Designing a minibinder against a bacterial restriction endonuclease S subunit

The target is restriction endonuclease subunit S from bacteria, or possibly one domain of it.

Target sequence: MTDDLPFYIPDLWQWAKIKDILQINPRNSLENNLKVSFVPMLLIDNGYSGKHTDEVRLWKQVKNGFTHFKENDVGIAKITPCFENRKSTIFKNLRNGYGAGTTELHILRTYDDTILPQYLLAYIKSNLFIEKGKQNFIGVVGQQRIGRTYIENLYLPIPPLQEQQRIADQIDVIFTQLDAIISSLL

Starting binder sequence: MNEEKLKKFKEAAEAGESSDTLEKLFEEAVEDGGNDPLDLLAILAENGNPEAAIDIIFKFPHLIFR

All structures and changes in binding described here are computed predictions, not experimental observations.

Candidate 1 is F58G. Phe58, on the binder's fourth helix, sits against the target's Tyr119, Ala122, Tyr123, Ser126, Ile167 and Ile171. With glycine in place, predicted binding is far weaker than for the starting design, and the model finds no reliable bound arrangement. Losing the ring probably empties a largely hydrophobic pocket, and glycine may also loosen the helix.

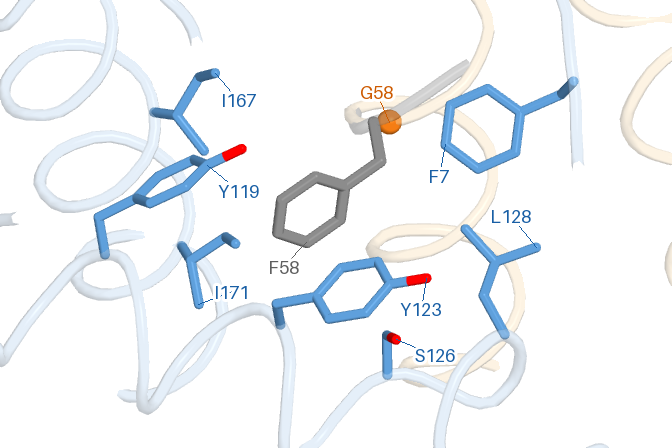
F58G laid onto the earlier design's pose, with the old side chain gray, the new residue orange and target residues blue, including Tyr119, Tyr123, Ile167 and Ile171. Here and below, any dashes link polar atoms that lie close in one sampled model; the description keeps to bonds found in a majority of the models.

Candidate 2 is F65M. Phe65, in the loop that ends the binder, lies along the target's Glu163, Arg166, Ile167 and Gln170. The computed verdict is that methionine destabilizes binding relative to the starting design. The complex is too uncertain to assign new contacts, but a flexible chain may cover this helical surface less well than a flat ring.

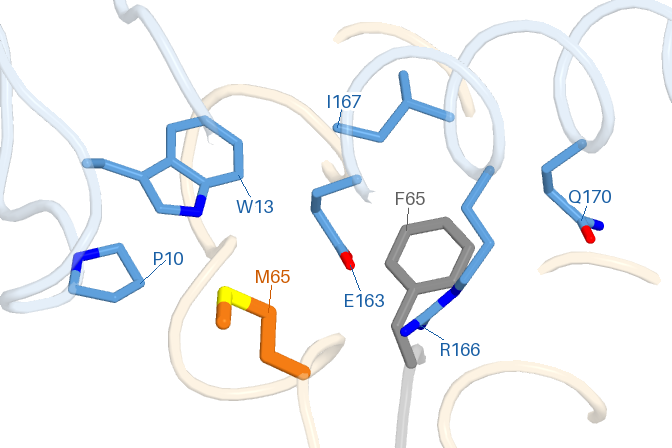
F65M with target residues including Glu163, Arg166, Ile167 and Gln170.

Candidate 3 is I64V. Ile64, in the same binder loop, has no consistent contact with the target. The binder bearing valine is predicted to engage the target about as tightly as the starting design, which remains the best design so far. Val64 also stays clear of the interface, which probably explains the tolerance, although neighboring Phe65 loses its contact with the target's Glu163.

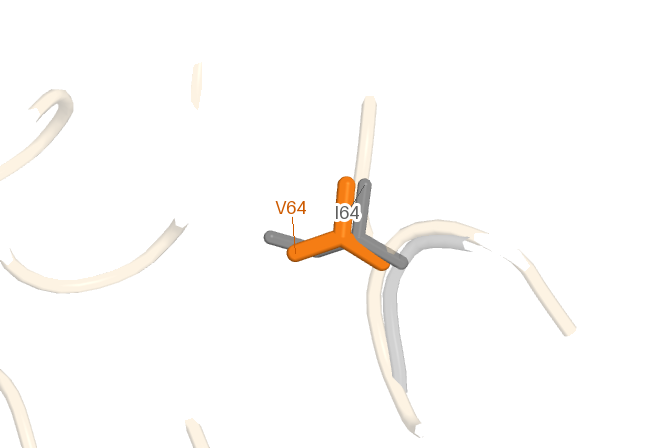
I64V, with no target residue near enough to be drawn.

Candidate 4 is A42Y. Ala42, on the binder's third helix, only grazes the target's Gln177. For predicted binding, the replacement is neutral, and it is not kept. Tyrosine rests against Gln177, the binder's Leu41 reaches the target's Ile174, and the binder's Glu51 gains a hydrogen bond to Tyr48 and a contact with Asn127. There is room for a large side chain here, yet the added contacts bring no clear advantage.

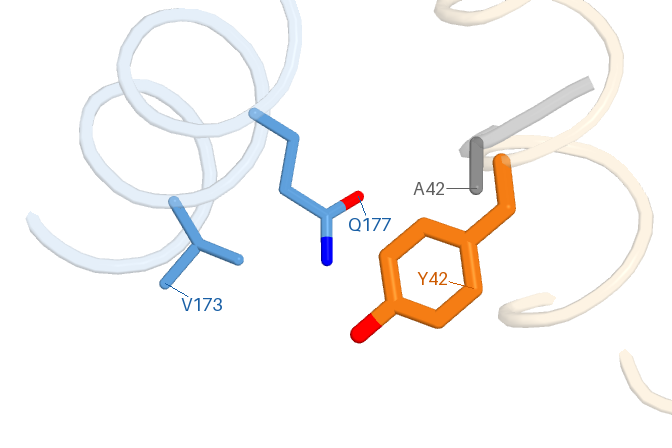
A42Y with the target's Val173 and Gln177.

Candidate 5 is I57A. Ile57, on the fourth helix, fits against the target's Ile167, Gln170, Ile171 and Ile174. The model says alanine greatly weakens the interface compared with the best design so far, and it cannot place the binder with confidence. A lone methyl group is probably too small to cover this isoleucine-rich patch.

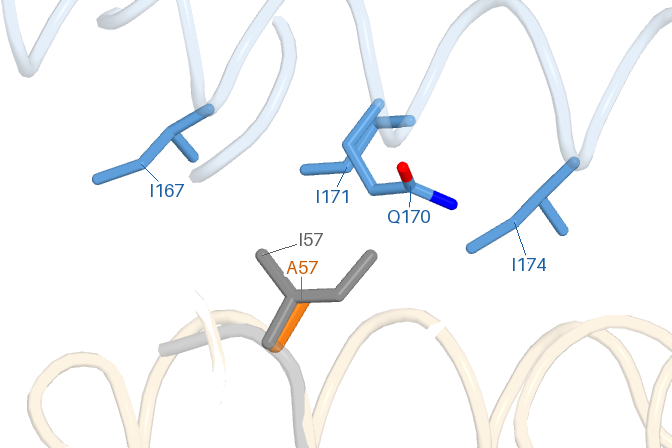
I57A with the target's Ile167, Gln170, Ile171 and Ile174.

Candidate 6 is E46S. Glu46, on the third helix, leans on the target's Ile181. With serine in place, predicted binding is about the same as for the best design so far. Ser46 only brushes Ile181, while the binder's Glu51 picks up the target's Asn127. Neither the length nor the charge of glutamate seems essential, but the replacement is not carried forward.

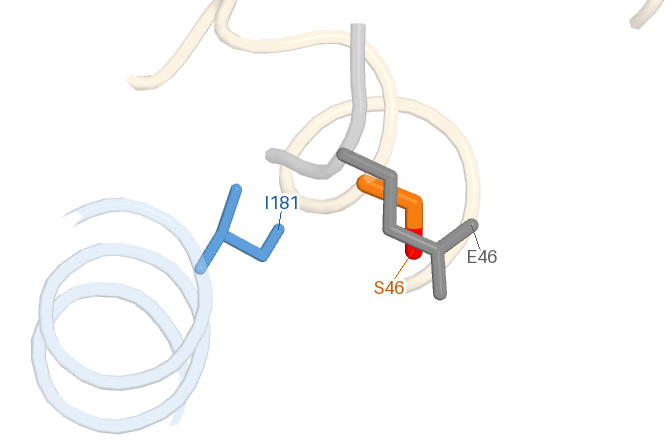
E46S with the target's Ile181.

Candidate 7 is E46M, which puts methionine where the same glutamate meets Ile181. The computed verdict is neutral, so Glu46 stays. Met46 keeps the Ile181 contact while others shuffle: the binder's Leu41 trades the target's Gln170 for Ile174, Ala53 loses Ile174, Pro50 gains Phe175, and Glu51 gains Asn127. With charged, small polar and hydrophobic residues all faring alike, position 46 appears to contribute little.

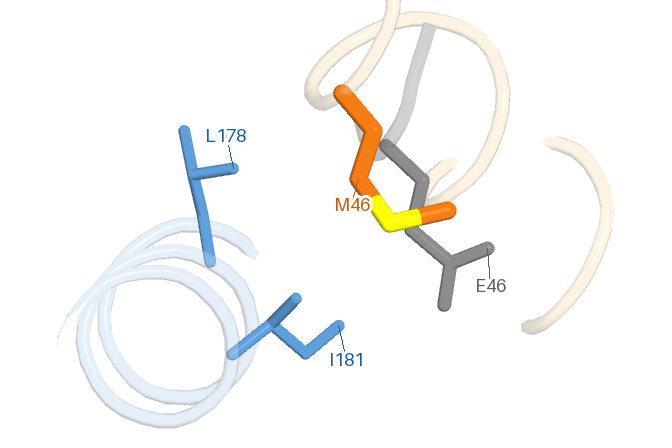
E46M with the target's Leu178 and Ile181.

Candidate 8 is A45W. Ala45, on the third helix, lies in light contact with the target's Ile174, Gln177, Leu178 and Ile181. The binder bearing tryptophan is predicted to engage the target much less tightly than the best design so far, and no dependable complex emerges. The helices probably approach too closely here to admit an indole ring, so light contact need not mean spare room.

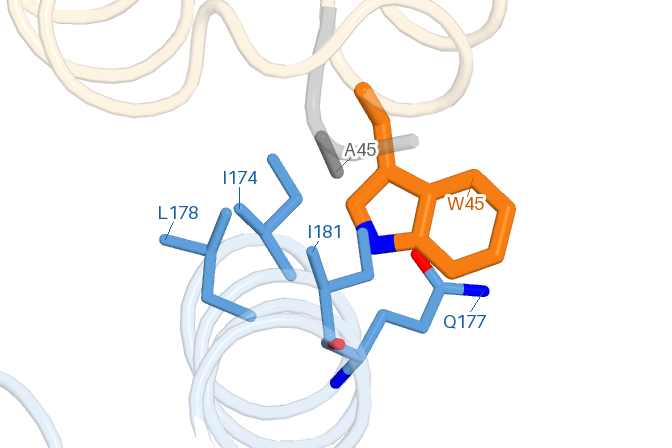
A45W with the target's Ile174, Gln177, Leu178 and Ile181.

Candidate 9 is D55F. Asp55, on the fourth helix, nestles against the target's Asn127 and Leu128 and hydrogen-bonds to their backbone. For predicted binding, phenylalanine is strongly detrimental, and the binder's placement becomes uncertain. A carboxylate is well suited to accepting hydrogen bonds from backbone amides. The ring cannot do this, and it probably crowds the site as well.

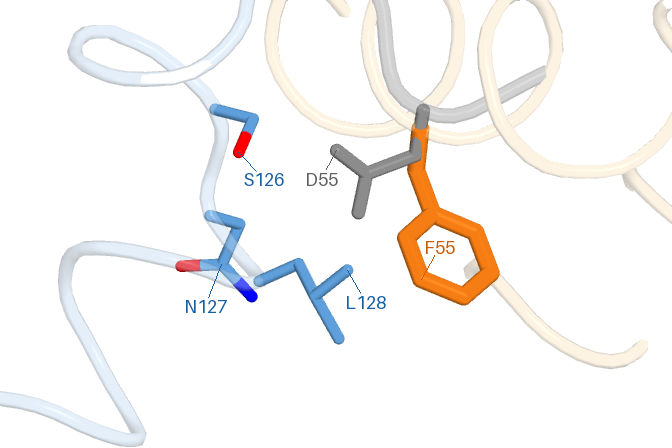
D55F with the target's Ser126, Asn127 and Leu128.

Candidate 10 is F65L, a return to the binder ring that covers the target's Glu163, Arg166, Ile167 and Gln170. The model says leucine weakens the interface relative to the best design so far. Leu65 gains the target's Trp13 and loses Gln170, keeping the other contacts. Since methionine also falls short, hydrophobicity alone seems insufficient, and the breadth of the aromatic ring probably matters.

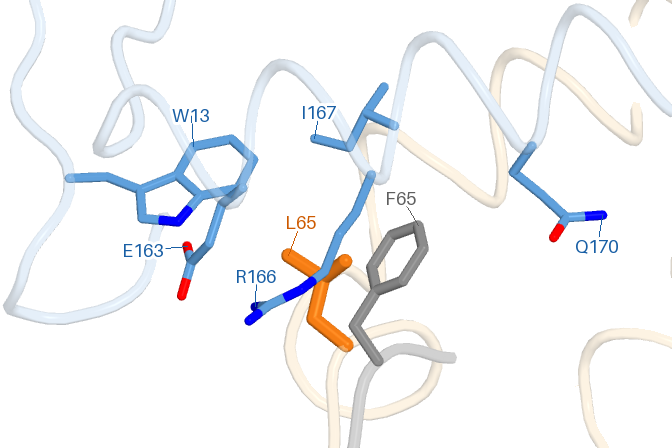
F65L with the target's Trp13, Glu163, Arg166, Ile167 and Gln170.

Candidate 11 is K59T. Lys59, on the fourth helix, lies against the target's Phe7 and Leu128. With threonine in place, predicted binding is much weaker than for the best design so far, and the model settles on no convincing complex. Lysine's long hydrocarbon stem can serve as a hydrophobic surface. Threonine probably cannot reach as far, and it is also less favorable in a helix.

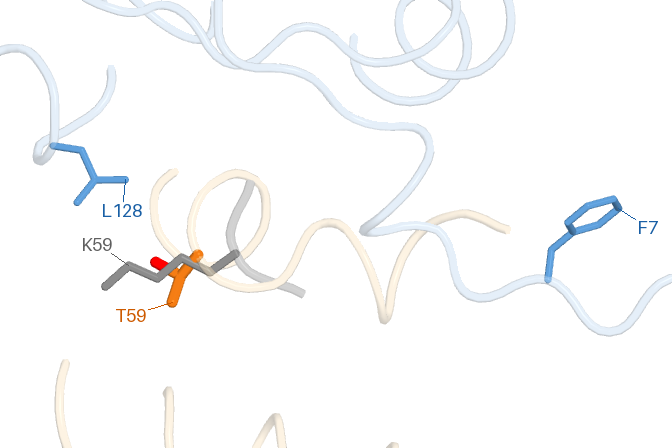
K59T with the target's Phe7 and Leu128.

Candidate 12 is P50V. Pro50, near the start of the fourth helix, touches the target's Tyr48 and Leu178. The computed verdict is that valine stabilizes binding, and this becomes the best design so far. Val50 keeps those contacts and adds Phe175, while the binder's Ala45 settles against Gln177. The branched side chain likely fills this aromatic and aliphatic corner better than the proline ring does.

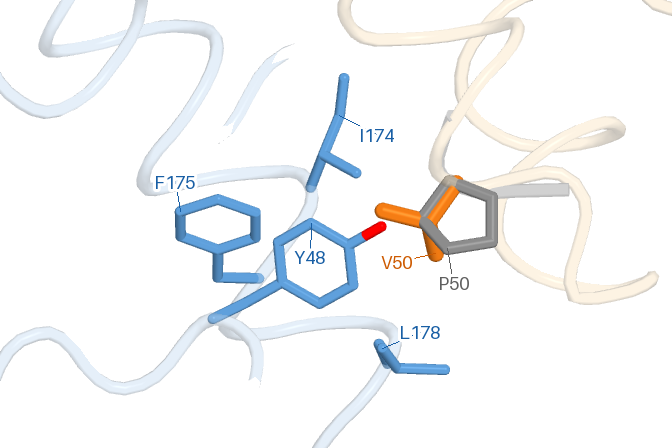
P50V with the target's Tyr48, Ile174, Phe175 and Leu178.

Candidate 13 is L38K, made on the P50V design. In that design Leu38, on the third helix, only skims the target's Gln170. The binder bearing lysine is predicted to engage the target more tightly than the best design so far, so L38K is carried forward with P50V. Lys38 touches Gln170 just as lightly, and the contacts do not explain the gain. A charged residue may simply suit a fairly exposed position better.

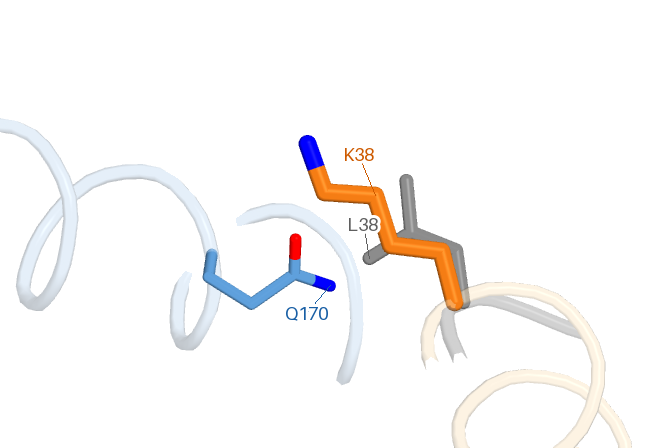
L38K with the target's Gln170.

Candidate 14 is P61K, made on P50V+L38K. Pro61, in the loop after the fourth helix, rests on the target's Pro10 and Trp13. For predicted binding, lysine is markedly detrimental compared with the best design so far. Lys61 still meets Trp13 but loses Pro10. Proline probably offers both a compact surface for these rings and a rigid turn that positions the binder's tail.

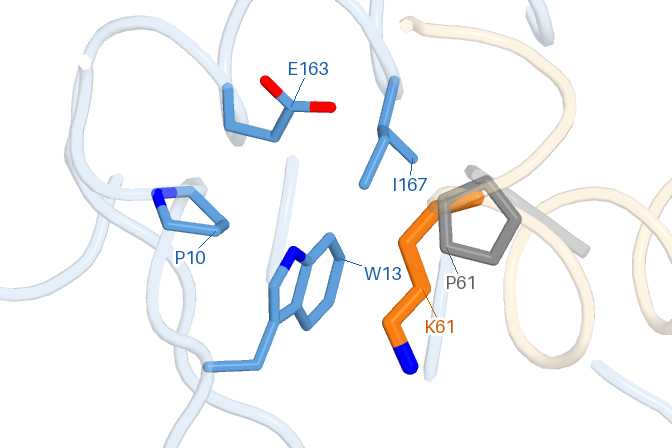
P61K with the target's Pro10, Trp13, Glu163 and Ile167.

Candidate 15 is L41Q. Leu41, on the third helix, presses against the target's Gln170. The model says glutamine weakens the interface relative to the best design so far, so leucine stays. Gln41 makes only glancing contact with Gln170 and Ile174, while the binder's Ala45 loses Ile174 and Val50 loses Phe175. Leucine's nonpolar bulk may help seat this helix in a way that a polar amide does not.

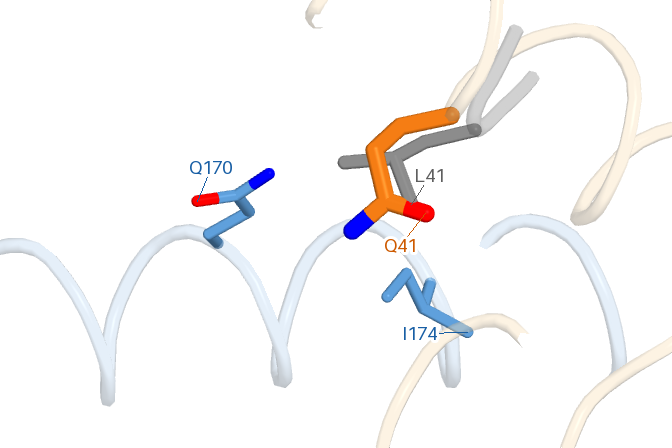
L41Q with the target's Gln170 and Ile174.

Candidate 16 is I57V. In the P50V+L38K design, the binder's Ile57 contacts the target's Ile167, Gln170 and Ile171. With valine in place, predicted binding is stronger than for the best design so far, and the replacement is kept. Val57 retains the same partners, while Ala45 loses Ile174 and Val50 loses Phe175, so the contacts offer no clear explanation. Taken with the alanine result, this suggests that the site needs a branched hydrophobic group but may accommodate a slightly smaller one more comfortably.

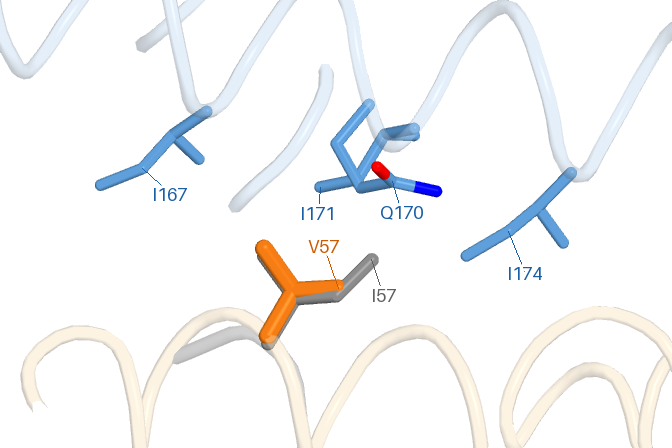
I57V with the target's Ile167, Gln170, Ile171 and Ile174.

The best design overall is L38K+P50V+I57V. It is predicted to bind far better than the starting design, and its interface is modelled with confidence.

Final binder sequence: MNEEKLKKFKEAAEAGESSDTLEKLFEEAVEDGGNDPKDLLAILAENGNVEAAIDIVFKFPHLIFR

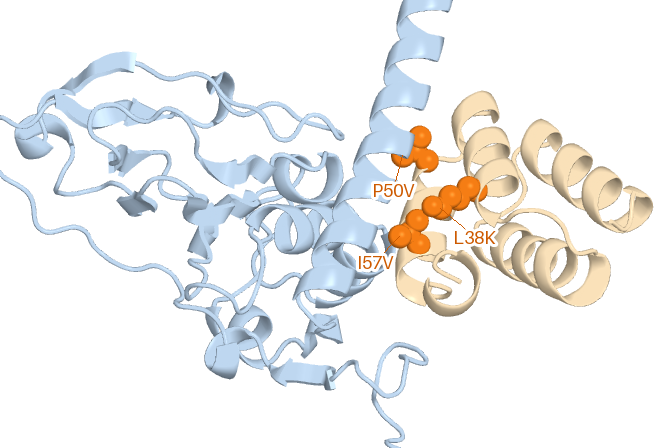
The whole final complex, with the target pale blue, the binder pale orange and the side chains that differ from the start as orange spheres.

For this target, the predictions favor an interface built around the binder's fourth helix. Phe58 fills the pocket by the target's Tyr119, Tyr123, Ile167 and Ile171, with valine preferred beside it at 57 and against Tyr48 and Leu178 at 50. Asp55 supplies hydrogen bonds to the backbone of Asn127 and Leu128, and the long side chain of Lys59 reaches Phe7 and Leu128. The binder's Glu51 forms a salt bridge with Arg86 in the final model, and its Ala53, Ile54 and His62 also touch the target, but none of these positions is tested.

In the binder's tail, the predictions favor proline at 61 against the target's Pro10 and Trp13, and an aromatic ring at 65. On the third helix they favor leucine at 41, a small residue at 45 and lysine over leucine at 38, while positions 42, 46 and 64 tolerate the replacements tried. They argue against stripping 57 or 58 down to alanine or glycine, putting bulky rings at 45 or 55, shortening 59 to threonine, making 41 polar, or giving up the rings at 61 and 65.